The target was an ABM domain-containing protein from an unclassified Lentisphaerota bacterium, possibly one domain of a longer chain.

Target sequence: MSDKDMITLVVPIRSRSDKKDAVRKRLVELAGQTVKEEGNICYNVHEEVAAPGDFIIYEKWKNQSALDFHMEQEYLKSFLSDGTELLREEIKGIFCKSLN

The site comprised a helical stretch from Gln64 to Ser81, the strand residues Leu9 and Val11, and loop residues from Ile91 to Phe95. The binder was a nanobody, numbered sequentially along its chain, which began without a reliable pose on the target.

Starting binder: QVQLQESGGGLVQAGGSLRLSCAASGHDFLGYRMGWFRQAPGKEREFVGAIRWGGSSTSYADSVKDRFTISRDNAKNTVYLEMNNLKPEDTAVYYCAAGNLYTINLKEVDAVDYWGQGTQVTVSS

The predicted pose of the binder on its target:
């Protein structure tokens, strides 16, 4: 496994104000399934202390094939299909280079 | 913001081959799914095929399966559509398309975030 192939992804999730408890629960469940994937290096969900209901997911994947596999999982697709009802913004992943 | 520019269109005889290119510029393309659509005169724009970064997952419309191949050159930020065994019904304006990584179904026109300008492909009998 090469560091050149690893993918680091930071994903803000912005719940609707009346849906924050539901989104929190869904993200914890999603993380529980995701960490079982062979290609997942980490999947850490954080809630912003100053903005309850706003979350940040820090993810690392072994390579592009691992991320592609994750994006096809039904538990992820199920969450994404509920996005209009649960979230105030579209989800955008931010691809990052690790500096240490 | 992603900007997309197609090239490589033209006139080709039935049974021939053509390669389209889509040069992408702007921000990092790792966060996008890339694809091709086409629009024949008087018809709605339709899905042709899509590819993820690195080329590990491709999908194609049934009408072009086994004849068209999508590939990607990350060094050139370019996506290609290799079209073989072309038929008159393949005549259309071909559009490069990009959608968010989290877009469930890039196969729909409404799922596309960015469009290219289009390049004309004409297949003569």
């Amino acid at each position: 496994m090469s560091d050149k192939d690893m993918i680091t992804l930071v994903v803000p999730i912005r719940s609707r104000s009346d849906k924050k408890d539901a989104v929190r629960k869904r993200l914890v469940e999603l993380a529980g399934q995701t960490v079982k994937e062979e290609g997942n290096i980490c999947y850490n969900v954080h809630e912003e202390v100053a903005a309850p209901g706003d979350f940040i997911i820090y993810e690392k994947w072994k390579n592009q094939s691992a991320l592609d596999f994750h994006m096809e999982q039904e538990y992820l697709k199920s969450f994404l299909s509920d996005g209009t009802e649960l979230l105030r913004e579209e989800i955008k992943g931010i691809f990052c280079k690790s500096l240490n | 913001q992603v900007q997309l520019q197609e090239s490589g269109g033209g006139l080709v005889q039935a049974g021939g081959s053509l390669r389209l290119s889509c040069a992408a510029s702007g921000h990092d393309f790792l966060g996008y799914r890339m694809g091709w659509f086409r629009q024949a005169p008087g018809k709605e724009r339709e899905f042709v095929g899509a590819i993820r970064w690195g080329g590990s997952s491709t999908s194609y419309a049934d009408s072009v399966k086994d004849r068209f191949t999508i590939s990607r050159d990350n060094a050139k930020n370019t996506v290609y559509l290799e079209m073989n065994n072309l038929k008159p019904e393949d005549t259309a304006v071909y559009y490069c398309a990009a959608g968010n990584l989290y877009t469930i179904n890039l196969k729909e026109v409404d799922a596309v975030d960015y469009w290219g300008q289009g390049t004309q492909v004409t297949v003569s009998s």

All structures and outcomes described here were predicted by a model, and none was measured in an experiment.

## Mutant 1: position 31

The first change put proline in place of the binder's Gly31, in CDR1, which had no assignable contacts. Predicted binding was weaker. The pose stayed uncertain, leaving no structural explanation, and the starting design remained the current lead.

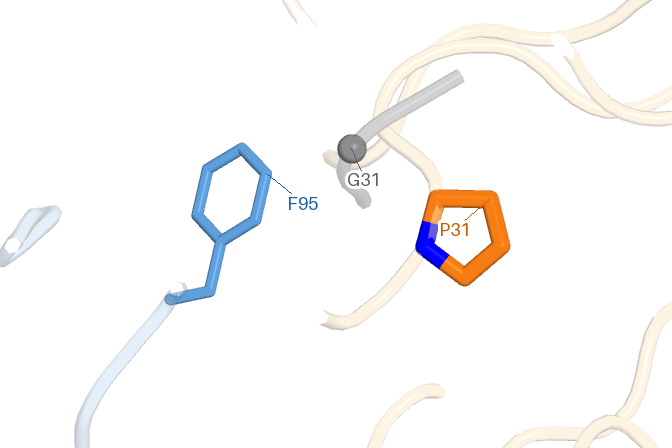
Proline in place of Gly31 near target Phe95, with the old residue gray, the new one orange and the target blue. Only one of the repeated predictions is pictured each time, with dashes for its possible hydrogen bonds; the text goes by what most predictions agree on, which may be fewer bonds.

## Mutant 2: position 31

Arginine, long and positively charged, went in place of the same Gly31. Predicted affinity hardly moved. The binder still had no settled position, and the change was dropped.

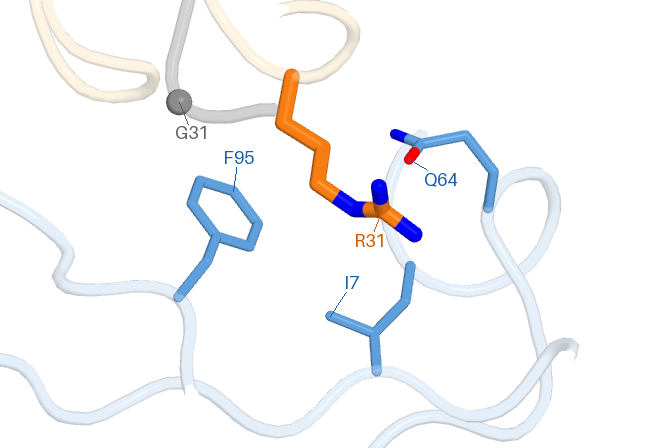
Arginine in place of Gly31, with target Ile7, Gln64 and Phe95.

## Mutant 3: position 57

This mutant had threonine in place of Ser57, a CDR2 residue with no known partner. The change was predicted to be harmless but brought no benefit. Adding a methyl group beside the hydroxyl left the pose unresolved, and serine stayed.

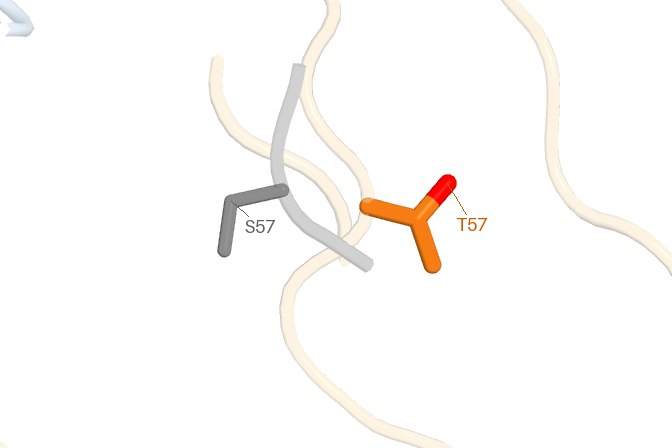
Threonine in place of Ser57, with the old binder overlaid on the new pose and no target residue near enough to draw.

## Mutant 4: positions 52, 100 and 104

Tyrosine went in place of Arg52 in CDR2, while CDR3 received tryptophan in place of Asn100 and leucine in place of Ile104. None of the old residues had defined contacts. The result was a poorer predicted binder, again without a dependable pose. No single change could be blamed, and none was kept.

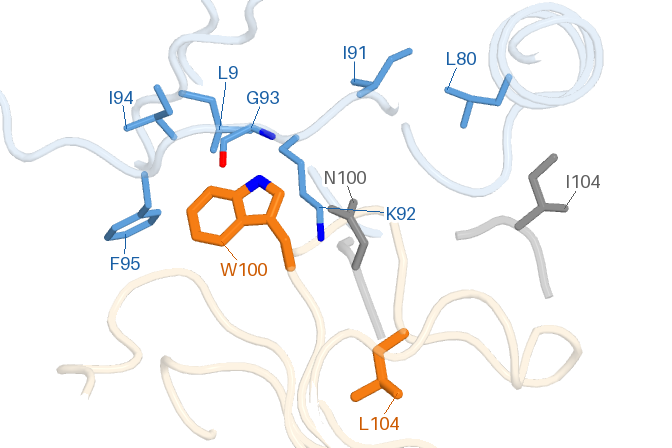
Tryptophan in place of Asn100 and leucine in place of Ile104, with target Leu9, Leu80 and Ile91 through Phe95.

## Mutant 5: positions 30, 102 and 113

Arginine in place of Leu30 (CDR1) came with histidine in place of Tyr102 and leucine in place of Asp113 (both CDR3), all at positions with unknown contacts. Together they gave a predicted loss. No credible pose emerged to explain it, and the set was discarded.

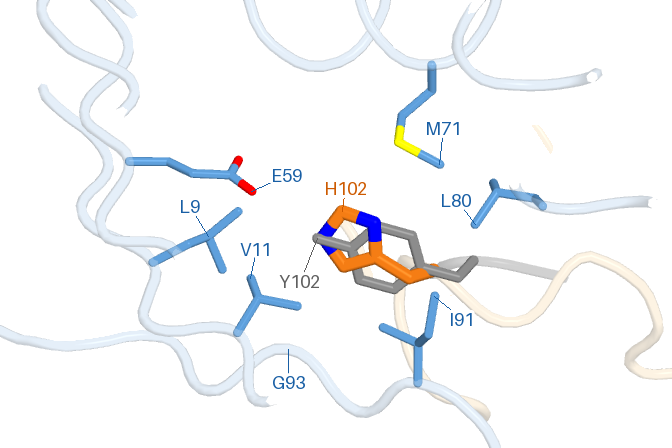
Histidine in place of Tyr102, with target residues including Leu9, Val11, Met71, Leu80 and Ile91.

## Mutant 6: position 53

Histidine went in place of Trp53 in CDR2, whose partners were likewise undefined. Predicted binding was stronger, and this mutant became the current lead. The binder now had a well-defined pose, with His53 against the target's Gln64. A smaller, more polar ring may have suited that polar neighbour better than the bulky indole.

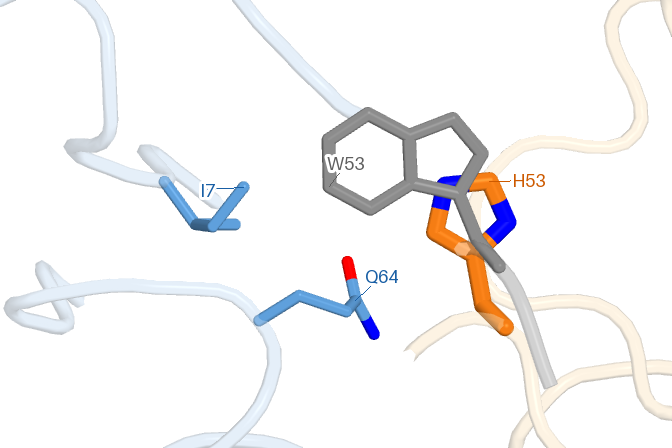
Histidine in place of Trp53, with target Ile7 and Gln64.

## Mutant 7: position 101

The next change was methionine in place of Leu101, a CDR3 residue resting on the target's Leu67, Met71 and Phe95. Predicted affinity rose, and the change was carried forward.

Met101 touched the same hydrophobic patch. The binder's Asn100 gained hydrogen bonds to target Glu90 and the Ile91 backbone, while its Tyr102 left target Gly93. The flexible, unbranched methionine probably let the loop settle more comfortably.

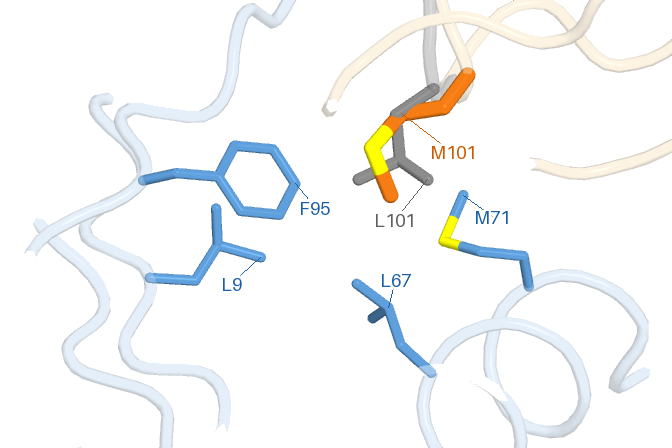
Methionine in place of Leu101, with target Leu9, Leu67, Met71 and Phe95.

## Mutant 8: positions 30, 55 and 56

This mutant combined proline in place of Leu30, serine in place of Gly55 and tyrosine in place of Ser56. Leu30 had lain against the target's Phe95. In CDR2, Ser56 and the Gly55 backbone had hydrogen-bonded to target Asp68.

Predicted binding was much weaker, and the pose became unreliable. Disturbing a hydrophobic contact and a polar one together may have been too much, though the individual effects were inseparable. The current lead stood.

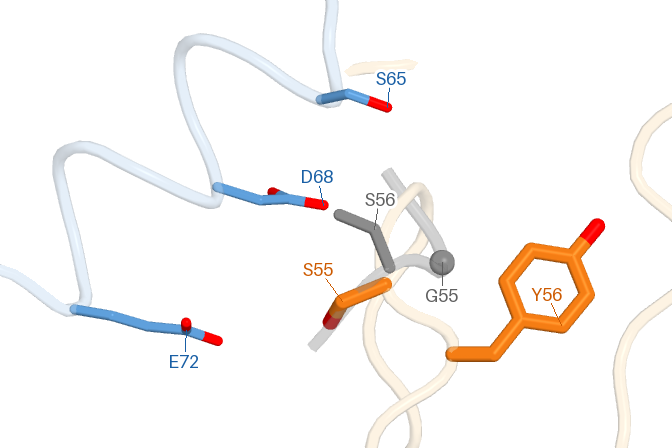
Serine in place of Gly55 and tyrosine in place of Ser56, with target Ser65, Asp68 and Glu72.

## Mutant 9: position 52

Tyrosine in place of Arg52 was tried alone. The arginine had lain along the target's Asp68, Met71 and Glu72, forming a salt bridge with Glu72. The change was predicted to be harmful and was not kept.

Tyr52 touched only Glu72, with a hydrogen bond. The binder's Gly55 lost its bond to target Asp68, although Tyr102 regained target Gly93. A neutral hydroxyl was probably a poor substitute for positive charge on this acidic helix.

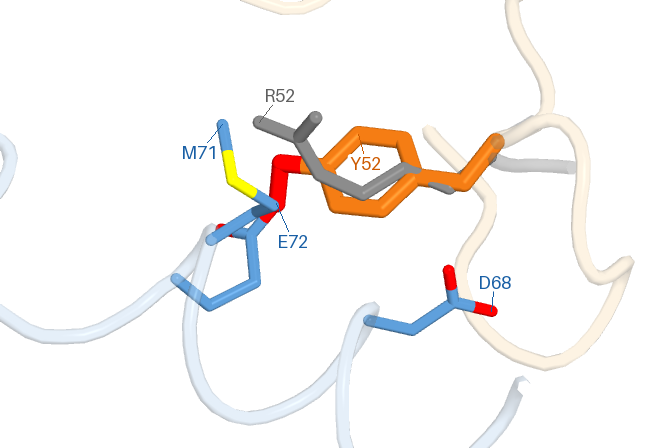
Tyrosine in place of Arg52, with target Asp68, Met71 and Glu72.

## Mutant 10: position 33

Asparagine went in place of Arg33, a CDR1 residue that only grazed the target's Glu72. Predicted affinity fell, so arginine stayed.

Asn33 made no lasting contact. The binder's Tyr102 reached target Gly93, but Arg52 slipped off target Asp68 and Met71, and His53 left target Gln64. Arg33 may have helped to position CDR2, or supplied useful charge near the acidic residues.

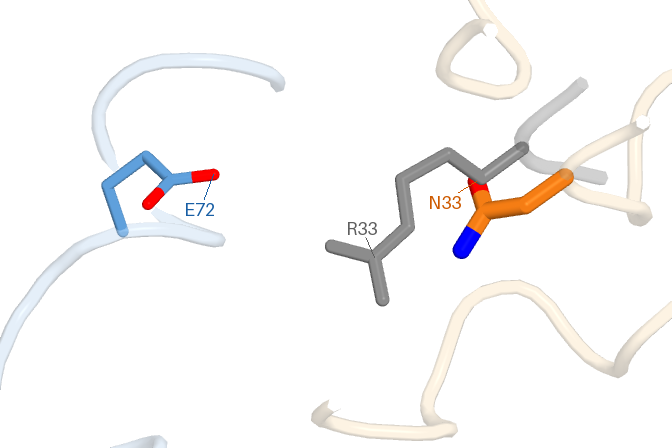
Asparagine in place of Arg33, with target Glu72.

## Mutant 11: position 56

Valine went in place of Ser56, which had hydrogen-bonded to the target's Asp68. Predicted binding was essentially unchanged, and the current lead was retained.

Val56 merely brushed target Ser65 and Asp68. The binder's Gly55 also lost its bond to Asp68, and Arg52 lay less closely against target Glu72. The serine's hydrogen bond therefore seemed dispensable.

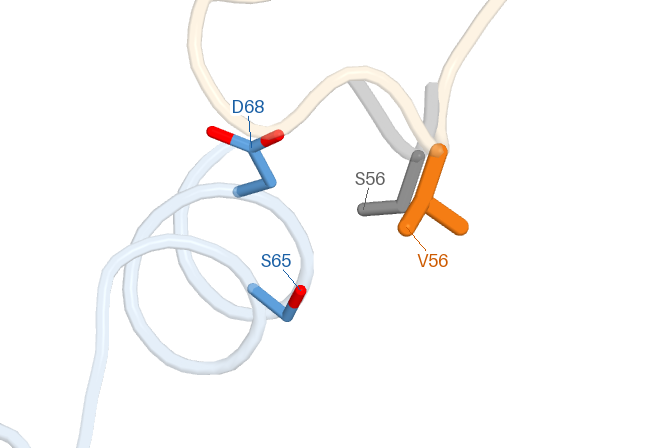
Valine in place of Ser56, with target Ser65 and Asp68.

## Mutant 12: position 104

The change here was tyrosine in place of Ile104, a CDR3 residue nestled against the target's Leu80 and Ser81. A large predicted loss followed, and isoleucine was kept.

Tyr104 found no stable partner. The binder's Arg52 left target Asp68 and Met71, and Gly55 lost its bond to Asp68. A new hydrogen bond from His53 to target Gln64 and contact between Tyr102 and target Gly93 did not compensate. The ring was probably too large for the space, shifting the binder.

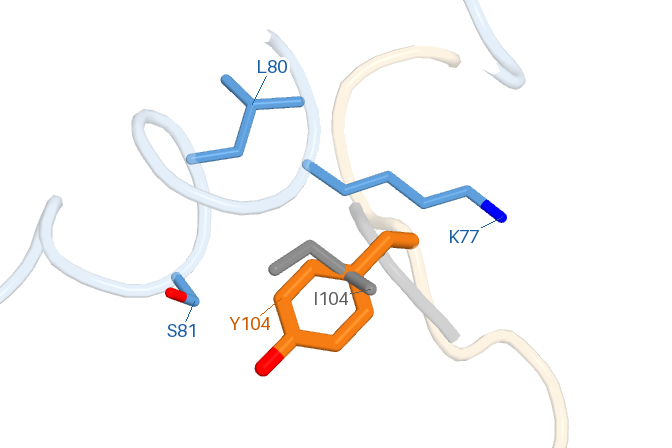
Tyrosine in place of Ile104, with target Lys77, Leu80 and Ser81.

## Mutant 13: position 100

Tyrosine went in place of Asn100, which had hydrogen-bonded to the target's Glu90 and the backbone of Ile91. This was a far poorer predicted binder and was set aside. No trustworthy pose remained, suggesting that an aromatic ring could not fit where CDR3 met the target loop.

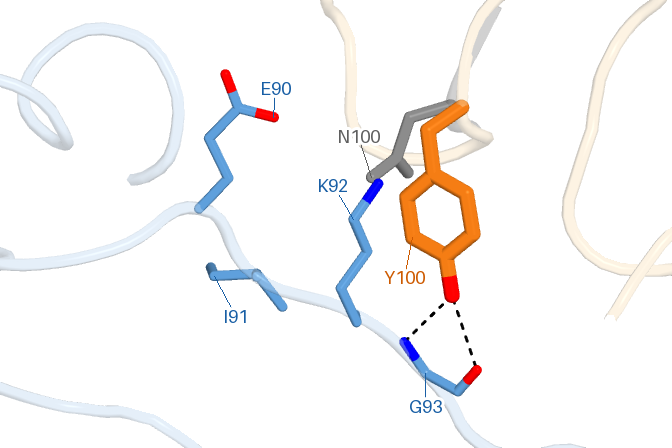
Tyrosine in place of Asn100, with target Glu90, Ile91, Lys92 and Gly93.

## Mutant 14: position 55

This mutant carried threonine in place of Gly55, whose backbone had bonded to the target's Asp68. Predicted affinity fell, and glycine stayed.

Thr55 did not engage the target. The binder's Gly54 and Ser56 lost hydrogen bonds to Asp68, and Ser57 lost its bond to target Glu72. Glycine allows backbone angles that branched threonine resists, so the CDR2 turn probably changed shape.

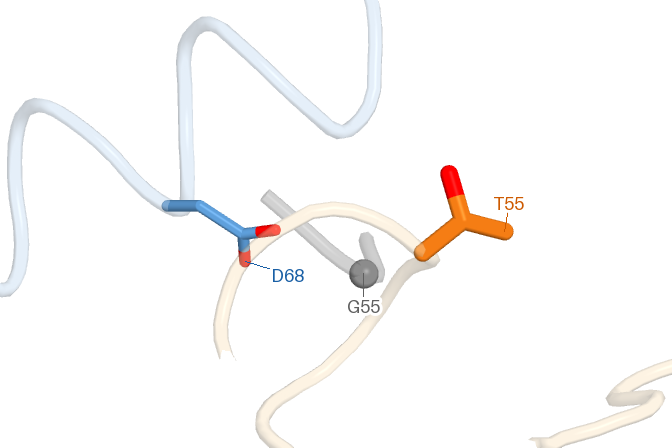
Threonine in place of Gly55, with target Asp68.

## Mutant 15: position 56

Aspartate went in place of Ser56, the hydrogen-bond partner of the target's Asp68. Predicted binding was far weaker, with no reliable pose, and the change was rejected. Since valine had been tolerated, repulsion between neighbouring carboxylates was a likelier cause than the missing hydroxyl.

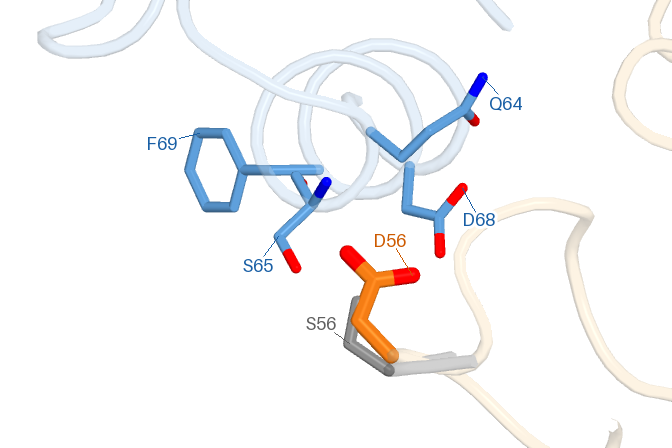
Aspartate in place of Ser56, overlaid on the earlier pose, with target Gln64, Ser65, Asp68 and Phe69.

## Mutant 16: positions 33, 52 and 100

Leucine in place of Arg33 accompanied tyrosine in place of Arg52 and proline in place of Asn100. Arg33 had skimmed the target's Glu72, Arg52 had salt-bridged to it while touching Asp68 and Met71, and Asn100 had bonded to target Glu90 and Ile91.

The combination was predicted to be very harmful, and the pose was lost. Removing both positive charges facing the acidic helix plausibly contributed, but the proline's share was unknown. Nothing was carried forward.

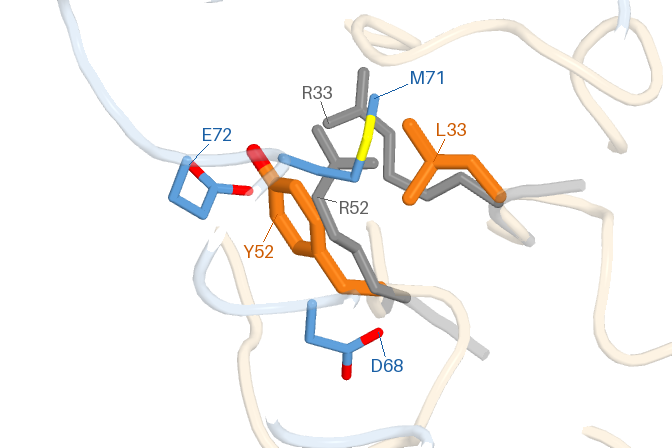
Tyrosine in place of Arg52 and leucine in place of Arg33, overlaid on the earlier pose, with target Asp68, Met71 and Glu72.

## Mutant 17: positions 57, 108 and 109

Tyrosine went in place of Ser57, which had touched and hydrogen-bonded to the target's Glu72. CDR3 received aspartate in place of Glu108 and proline in place of Val109, neither of which had held a contact. The set gave a predicted gain and became the current lead.

Tyr57 lay across target Asp68, Phe69 and Glu72, while Asp108 and Pro109 remained off the target. The binder's Gly55 and Ser56 lost their bonds to Asp68, and Asn100 lost its bond to target Glu90. Broader aromatic packing may have outweighed those losses, but an effect on CDR3 shape could not be excluded.

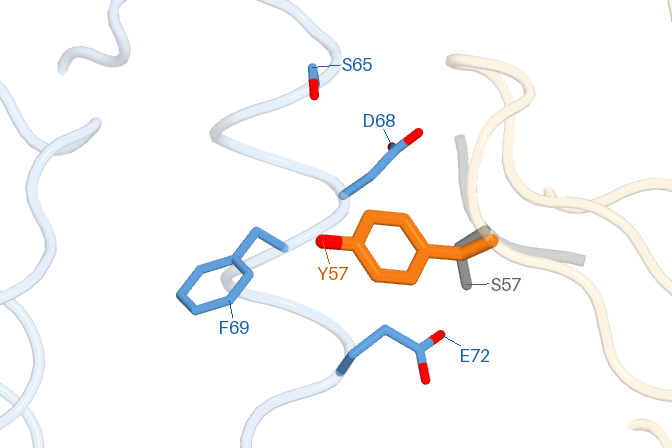
Tyrosine in place of Ser57, with target Ser65, Asp68, Phe69 and Glu72.

## Mutant 18: position 100

Serine went in place of Asn100, which still bonded to the backbone of the target's Ile91. This was a better predicted binder and took over as the current lead.

Ser100 made no persistent contact, and the binder's Tyr102 traded target Val11 for Gly93. That Gly93 contact had also appeared in unsuccessful mutants, so it explained little. Given tyrosine's result at position 100, small size may have mattered more than hydrogen bonding.

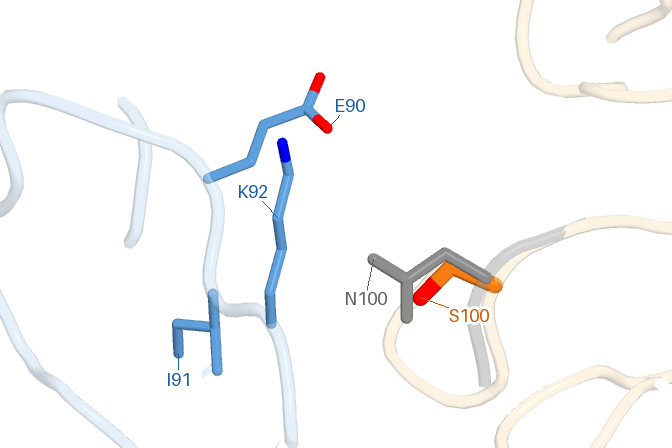
Serine in place of Asn100, with target Glu90, Ile91 and Lys92.

## Mutant 19: position 52

Valine went in place of Arg52, which still spanned the target's Asp68, Met71 and Glu72 and held the salt bridge. Predicted affinity fell sharply, and arginine was retained.

Val52 reached only Asp68. The binder's Arg33 took up a salt bridge with Glu72, while His53 shifted to hydrogen-bond with target Gln64 and touch Leu67. Those adjustments apparently could not replace a residue offering both length and charge.

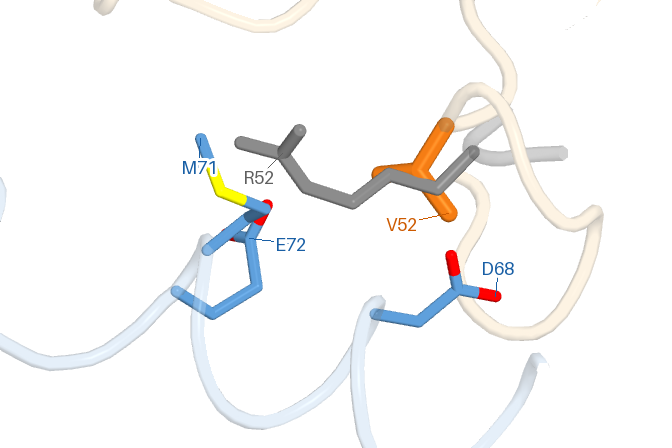
Valine in place of Arg52, with target Asp68, Met71 and Glu72.

## The final design and what the target favored

Mutant 18 was the best design overall, a far better predicted binder than the start, with a confidently modelled interface. It carried His53, Tyr57, Ser100, Met101, Asp108 and Pro109.

Final binder: QVQLQESGGGLVQAGGSLRLSCAASGHDFLGYRMGWFRQAPGKEREFVGAIRHGGSYTSYADSVKDRFTISRDNAKNTVYLEMNNLKPEDTAVYYCAAGSMYTINLKDPDAVDYWGQGTQVTVSS

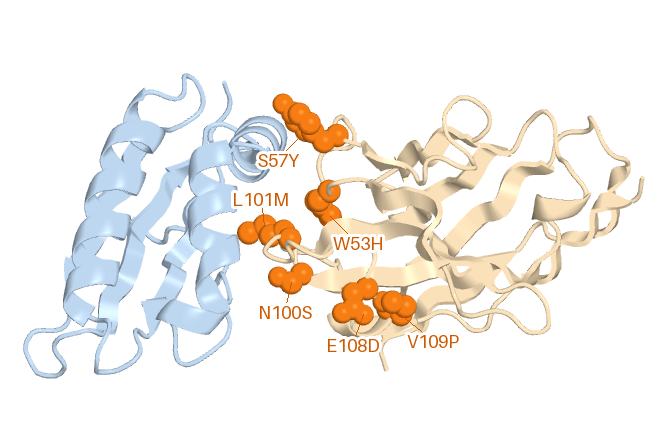
The final complex, with the target pale blue, the binder pale orange and side chains differing from the start as orange spheres.

On the target's acidic helix, the predictions favored a long, positive side chain at binder position 52, paired with Glu72 and supported by Arg33. They preferred histidine to tryptophan at 53, beside target Gln64, and a glycine turn at 54 and 55, with the Gly54 backbone bonded to target Asp68. Tyrosine at 57 covered target Phe69, though it was only tested alongside other changes.

On the hydrophobic surface, they favored flexible methionine at binder position 101, against target Leu67, Met71 and Phe95, and compact isoleucine at 104, against target Lys77 and Leu80. The binder's Leu30 rested on target Phe95, and its Tyr102 spanned target Met71, Leu80 and Ile91 through Gly93, but neither was varied alone. Position 100 did best with a small serine.

The predictions argued against tyrosine at binder positions 100 and 104, a branched residue at 55, negative charge at 56, and giving up either Arg33 or Arg52.